# Nanobody variants against a Saprospiraceae histidine phosphatase family protein

The target is a histidine phosphatase family protein from Saprospiraceae bacterium.

Target sequence: MKKVIIIRHAKSSWNDFNLSDFDRPLDSRGLRDAPLMAERLKKAGHIPQILISSNALRAKTTANYFSTVFDLDVRLVPSLYHGQPDDYLNVITELEEDIKTVALFGHNPGITYIANLIKPGCTDNIPTCGIIVATLSDMMWEEADWNKMTLTELMYPIKN

Starting nanobody, numbered sequentially along the chain: QVQLQESGGGLVQAGGSLRLSCAASGTISRIDTMGWYRQAPGKEREFVATIVNGVIKIYADSVKGRFTISRDNAKNTVYLQMNSLKPEDTAVYYCAVSVNNGTLRLYWGQGTQVTVSS

Computed backbone of the complex, before any changes:
Amino acid sequence: MKKVIIIRHAKSSWNDFNLSDFDRPLDSRGLRDAPLMAERLKKAGHIPQILISSNALRAKTTANYFSTVFDLDVRLVPSLYHGQPDDYLNVITELEEDIKTVALFGHNPGITYIANLIKPGCTDNIPTCGIIVATLSDMMWEEADWNKMTLTELMYPIKN
Amino acid sequence: QVQLQESGGGLVQAGGSLRLSCAASGTISRIDTMGWYRQAPGKEREFVATIVNGVIKIYADSVKGRFTISRDNAKNTVYLQMNSLKPEDTAVYYCAVSVNNGTLRLYWGQGTQVTVSS
Repeated sequence: MKKVIIIRHAKSSWNDFNLSDFDRPLDSRGLRDAPLMAERLKKAGHIPQILISSNALRAKTTANYFSTVFDLDVRLVPSLYHGQPDDYLNVITELEEDIKTVALFGHNPGITYIANLIKPGCTDNIPTCGIIVATLSDMMWEEADWNKMTLTELMYPIKN
Repeated sequence: QVQLQESGGGLVQAGGSLRLSCAASGTISRIDTMGWYRQAPGKEREFVATIVNGVIKIYADSVKGRFTISRDNAKNTVYLQMNSLKPEDTAVYYCAVSVNNGTLRLYWGQGTQVTVSS
């Protein structure tokens, strides 16, 4: 059983108009939510062996809170910055077979598209710091496709 | 591989000031962010302040106007100037440093106690 965990970056700020989109930081809500969602993922029993993130500041900062919780480095993959579902799939299909659980950090709309490719109609939006958990049964990573996965969980930050 | 050395905590009267520091050392190519979290007994760790790329400062609402974050890039050291301290600021304060050595890792300090008496 292989597991794919996909995480939308935590809430970011548009308060500084001199910053590029790539360099937009998390806001105070995002800085609260990212560590909490990392702990919730661990408590739910979802344990990644590798963390892979878009290199945009908001995505890699989000992923970095998971690095401590799971004792893993974060690997940066530029193609996930505003990646389409195929950009995520290309990362997945190249994983070594001794990896059974992967976490990928990225952006909408690509992440919301992925959720609906796995289970059509499951949501209209994955919120910031939202988490998709899916499984791939009895299949090599190189054979993976979204329509061959089973959506097992959607986890969202608690509003309040 | 990376070590964080925090200092500057202690006991202070309400309305007083403290300055925390955290120096990062070891194998460091680039620091992306440096910041502070705090945890009071029986509560979850909460965000206090961060400095991003040495320039952008972000504060929790509860500390805005009272706390100032700053960084000495030459020394890889982050500071938190805490003014107008309140009993509610009593907590263990943790330094958090994001290091990019080709891959990214978040390091946490051991924590330094801040106690504000009324």

Every structure and binding outcome described here is a computational prediction, not a measurement.

## CDR3 at target residues 64–73

With L106S, in the binder's CDR3, the modelled interface deteriorates sharply relative to the starting design. L106 packs against target N64 and Y65, while its backbone hydrogen-bonds to N64, S67 and T68. The serine variant has no reliable docked arrangement, which suggests that the leucine side chain helps hold this backbone in place.

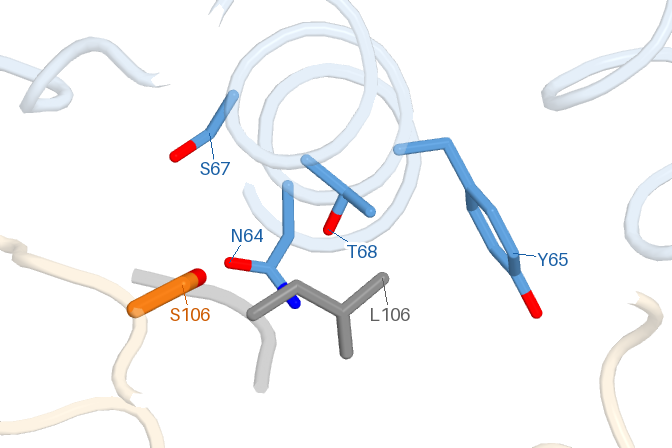
L106S near target N64, Y65, S67 and T68, with the old side chain in gray, the new one in orange and target residues in blue. Only one of the repeated predictions is pictured each time, with dashes for its possible hydrogen bonds; some don't hold up in repeat predictions, and the text doesn't count them.

The neighboring replacement R105K lowers predicted affinity. Binder R105 forms salt bridges with target D71 and D73 and rests against D71 and L72, whereas lysine keeps only the bridge to D71. Arginine's broad guanidinium group probably spans the acidic loop better than lysine's compact amine.

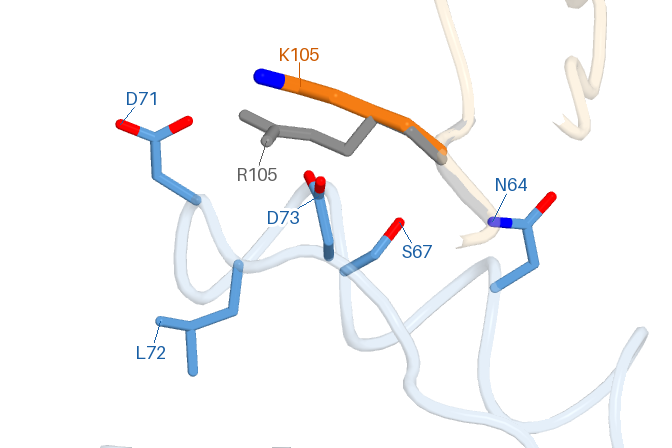
R105K beside target N64, S67, D71, L72 and D73.

The L106A variant is predicted to bind far worse. As with serine, the model cannot place the binder with confidence. Alanine adds no polar group, so the likely problem shared by both variants is the loss of hydrophobic bulk against target N64 and Y65.

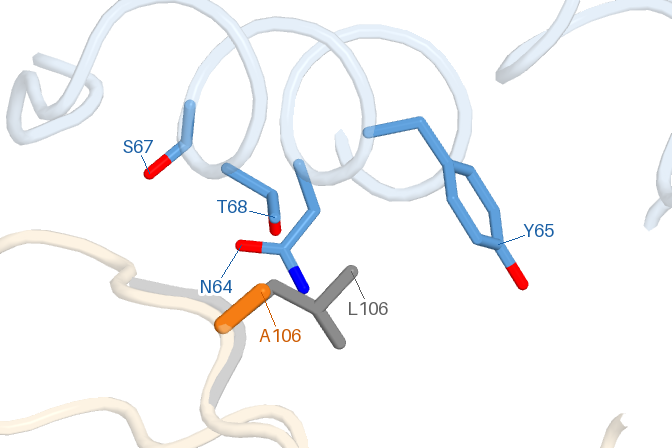
L106A with target N64, Y65, S67 and T68.

## CDR1 and CDR2 near target K60 and D16

D32Q, in CDR1, causes a large fall in predicted affinity. Binder D32 forms a salt bridge with K60 on a target helix, and the variant yields no dependable complex. Glutamine is longer and neutral, so it probably cannot stand in for that charge pair.

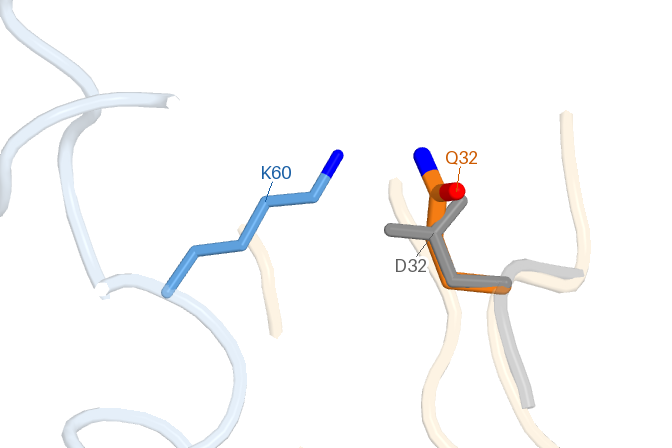
D32Q, overlaid on the earlier design's pose, near target K60.

With V55R, in CDR2, the modelled interface improves. The valine has no consistent contact with the target, but arginine reaches target D16 and forms a salt bridge. A long, positive side chain appears to extend the interface without displacing an existing contact. This variant becomes the running best.

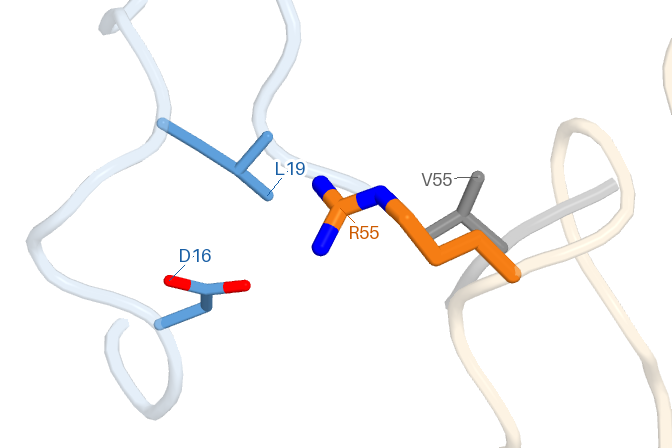
V55R near target D16 and L19.

## CDR3 around target N64 and V74

S98T, near the start of CDR3, makes predicted binding much worse than in the running best. Binder S98 hydrogen-bonds to target N64, and threonine keeps that bond while also packing against N64. These contacts do not explain the loss, although the added methyl group may strain a tight site.

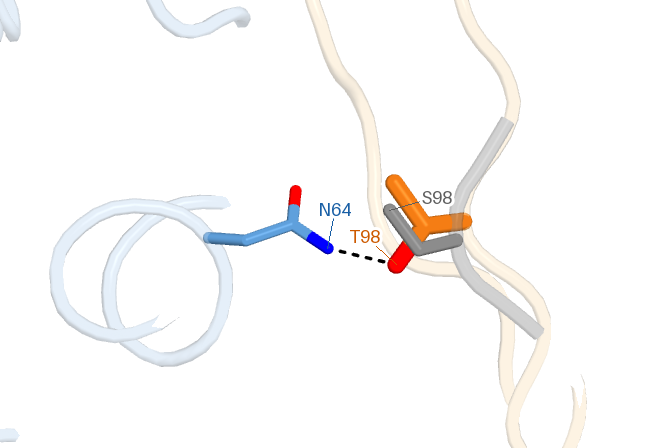
S98T next to target N64.

After L104R, also in CDR3, the modelled interface deteriorates severely. Binder L104 lies against target K60 and V74 and pairs with the V74 strand through backbone hydrogen bonding. No trustworthy binding mode emerges with arginine, plausibly because it brings both bulk and a positive charge close to K60.

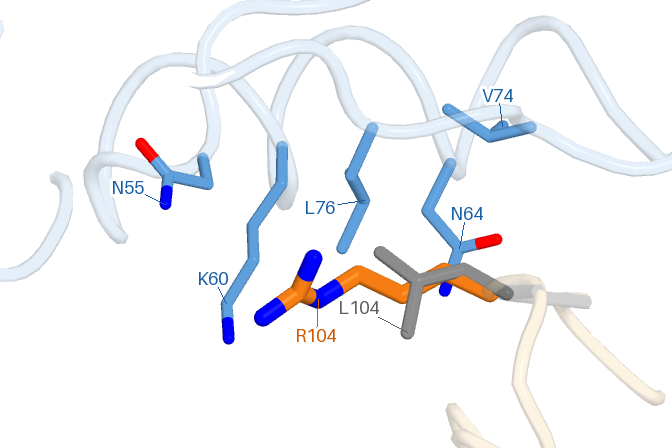
L104R, overlaid on the earlier design's pose, among target N55, K60, N64, V74 and L76.

## CDR2 near target L31

T50I leaves predicted affinity essentially unchanged. Binder T50, in CDR2, only grazes target L31, while isoleucine packs against it. The hydrophobic pairing is chemically reasonable but brings no evident benefit, and the running best keeps threonine.

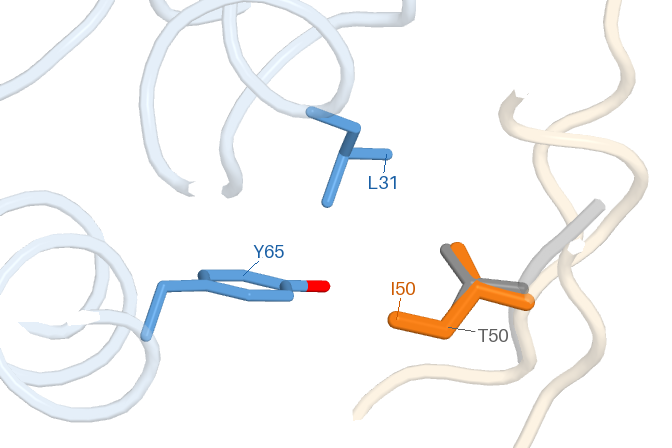
T50I with target L31 and Y65.

## CDR3 and CDR2 around target K60, V74 and P25

With L104A, predicted affinity rises. Alanine preserves the backbone pairing with target V74 and the packing on K60, and trades side-chain contact with V74 for L76. Elsewhere, binder D32 gains contact with target L57, and binder V52 with target P25. Binder T103 and R105 stop packing on target D73 and L72, respectively, and the L106 backbone loses its hydrogen bond to target N64.

These scattered changes suggest that the smaller side chain lets the nanobody settle into a slightly different position. The running best now carries V55R/L104A.

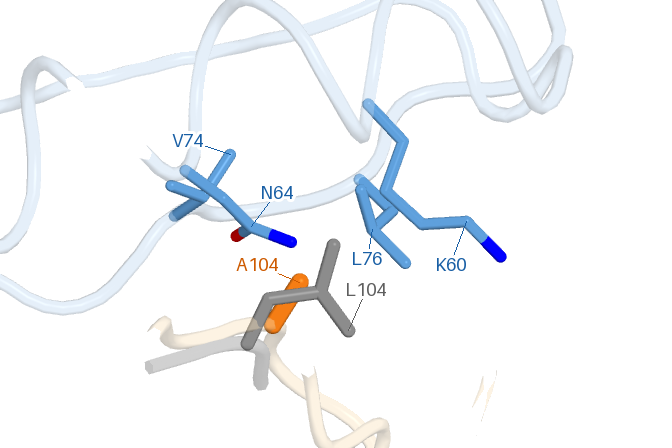
L104A among target K60, N64, V74 and L76.

The CDR2 variant V52F is predicted to bind much worse. Binder V52 sits against P25 in a target loop, and with phenylalanine the model finds no convincing complex. The aromatic ring is probably too large for the space that valine occupies.

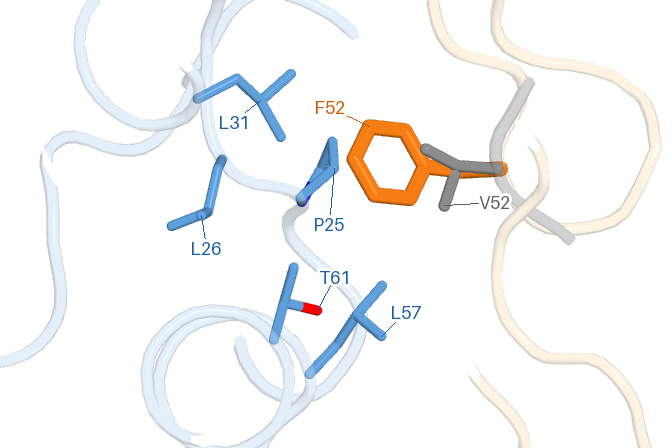
V52F, overlaid on the earlier design's pose, near target P25, L26, L31, L57 and T61.

A104V makes little difference to the modelled interface. Valine retains alanine's contacts and adds packing on target N64 and V74. Binder T103 gains contact with target R75, while binder D32 loses contact with target L57. The site appears to tolerate a small branched side chain without rewarding it, so alanine stays.

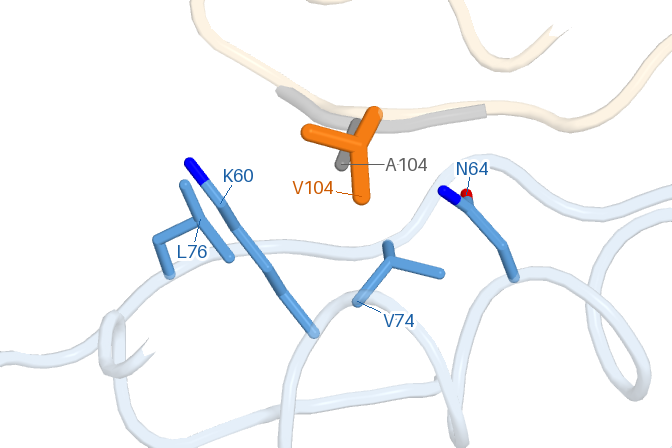
A104V among target K60, N64, V74 and L76.

## CDR3 from the acidic loop to target K60

With R105F, predicted affinity falls steeply. In the running best, binder R105 bridges to target D71 and D73, and its backbone hydrogen-bonds to N64. The phenylalanine variant cannot be docked reliably, consistent with a nonpolar ring being a poor partner for the aspartates.

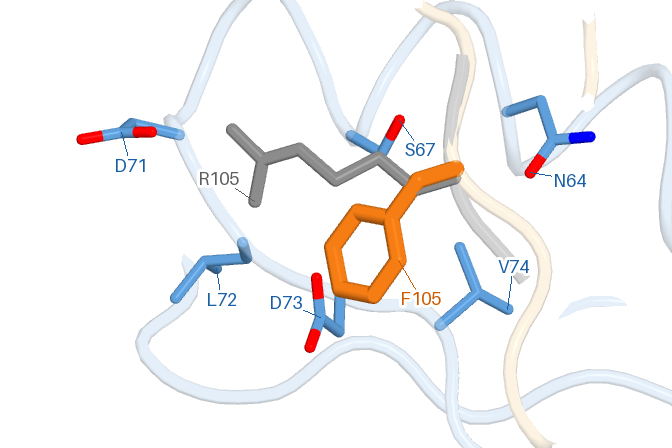
R105F, overlaid on the earlier design's pose, with target N64, S67, D71, L72, D73 and V74.

The N100D variant is predicted to bind better. Binder N100 makes only marginal contact with target K60 and L76, whereas the similarly sized aspartate forms a salt bridge with K60. That charge pair probably outweighs the accompanying changes: binder R30 now lies near the like-charged K60, and binder T103 no longer packs on target V74. The running best becomes V55R/N100D/L104A.

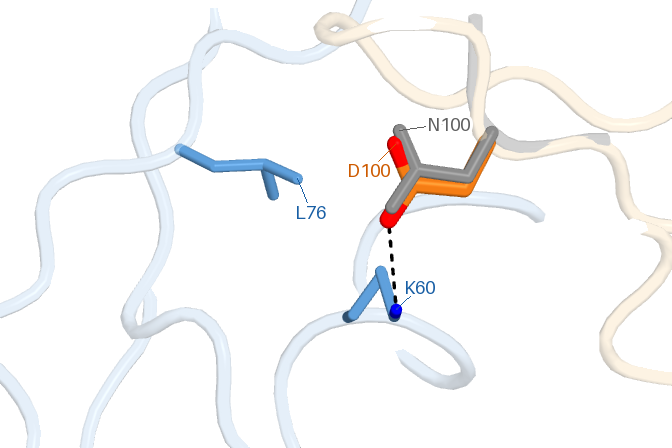
N100D near target K60 and L76.

T103K has no appreciable effect on predicted affinity. Binder T103 by now only brushes target D73 and V74. Lysine packs against D73 but forms no salt bridge with it, which may be why the added charge does not help. Threonine is retained.

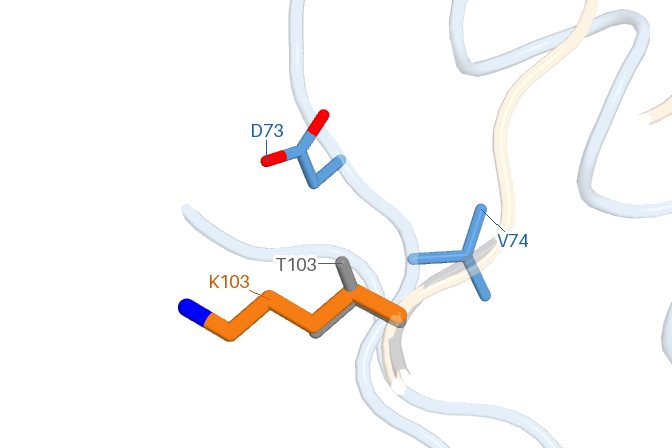
T103K beside target D73 and V74.

With R105N, the modelled interface deteriorates. In this background, binder R105 packs on target D71, bridges to D71 and D73, and hydrogen-bonds to the L72 backbone. Asparagine keeps the backbone bond to target N64 but offers the acidic loop only a hydrogen bond to D73.

Binder A104 also shifts its packing from target K60 to V74, and hydrogen bonds are lost from binder S98 to target N64 and from the L106 backbone to target S67. The short, neutral side chain seems to anchor CDR3 less firmly.

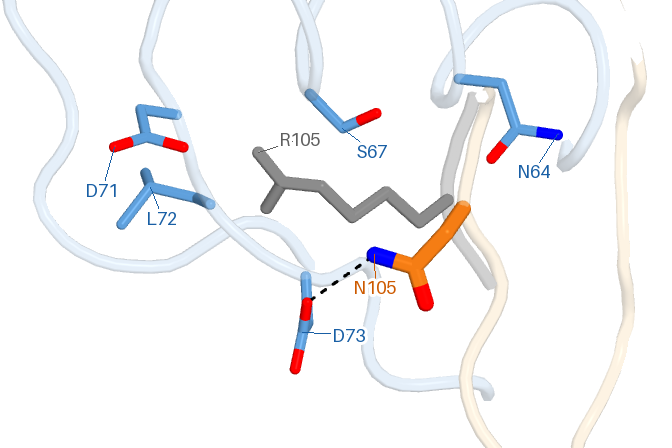
R105N with target N64, S67, D71, L72 and D73.

R105K, now made on V55R/N100D/L104A, again lowers predicted affinity. Lysine keeps the backbone bond to target N64 and bridges to D73, but loses D71 and L72. The hydrogen bonds from binder S98 to target N64 and from the L106 backbone to target T68 also disappear. In each background lysine pairs with one aspartate or the other, suggesting that arginine's shape matters along with its charge.

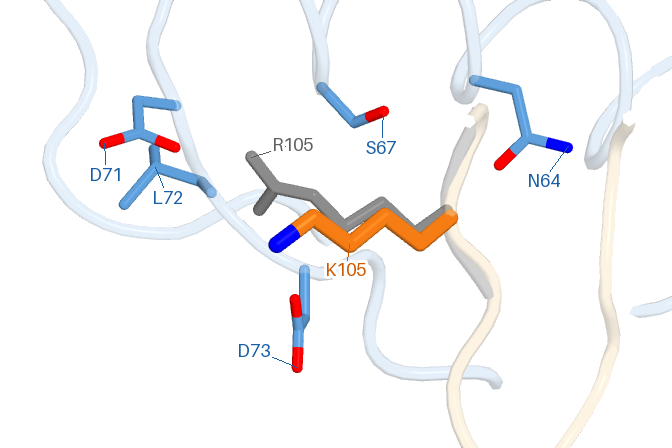
R105K in the V55R/N100D/L104A background, with target N64, S67, D71, L72 and D73.

A104L restores the starting residue, and predicted affinity falls sharply. Leucine keeps the backbone pairing and the K60 contact, and adds packing on target V74 and L76. Binder Y37, E44 and T103 gain contacts with target P35, L36 and D73, respectively.

However, the salt bridge from binder D100 to target K60 is lost, as is the packing of binder D32 on target L57 and of binder V52 on target P25. Leucine's bulk probably shifts the nanobody out of the position that alanine allows.

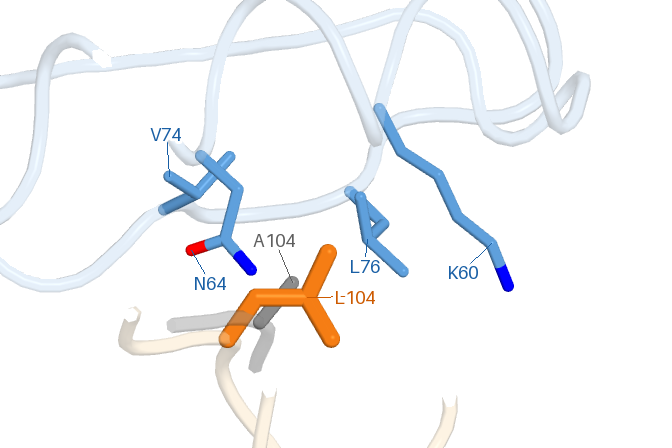
A104L among target K60, N64, V74 and L76.

## The complete interface

The best design overall is V55R/N100D/L104A. It is predicted to bind far better than the starting nanobody, and its interface is modelled with confidence. The bridge from binder R55 to target D16, seen when V55R is introduced, is not among the contacts of the final model, so its lasting contribution is uncertain.

Final sequence: QVQLQESGGGLVQAGGSLRLSCAASGTISRIDTMGWYRQAPGKEREFVATIVNGRIKIYADSVKGRFTISRDNAKNTVYLQMNSLKPEDTAVYYCAVSVDNGTARLYWGQGTQVTVSS

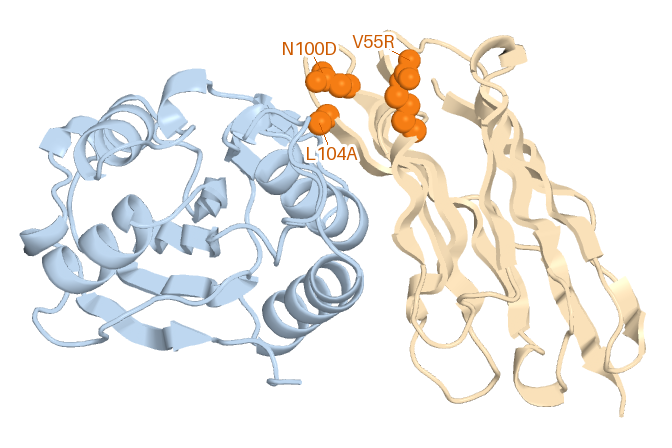
The final complex, with the target in pale blue, the binder in pale orange and side chains that differ from the start as orange spheres.

## What the target favors

The predictions favor matched charges: aspartates at binder positions 32 and 100 for target K60, and arginine at 105 for target D71 and D73. Arginine is also preferred to valine at binder position 55.

Along the target helix spanning N64 to T68, they favor serine at binder position 98 and the hydrophobic bulk of leucine at 106. Position 104 is best kept small, as alanine or valine, with its backbone paired to target V74. Binder V52 suits the space beside target P25. Binder Y37, F47, I56, I58 and W108 supply further packing around target L19, P25, S28, L31, Y65 and T68, although no variant tests them.

The predictions disfavor shrinking binder L106, neutralizing D32, or replacing R105, even with lysine. They also disfavor added bulk in the form of phenylalanine at 52, threonine at 98, and leucine or arginine at 104. Extra packing alone, as with T50I, A104V and T103K, brings no predicted gain.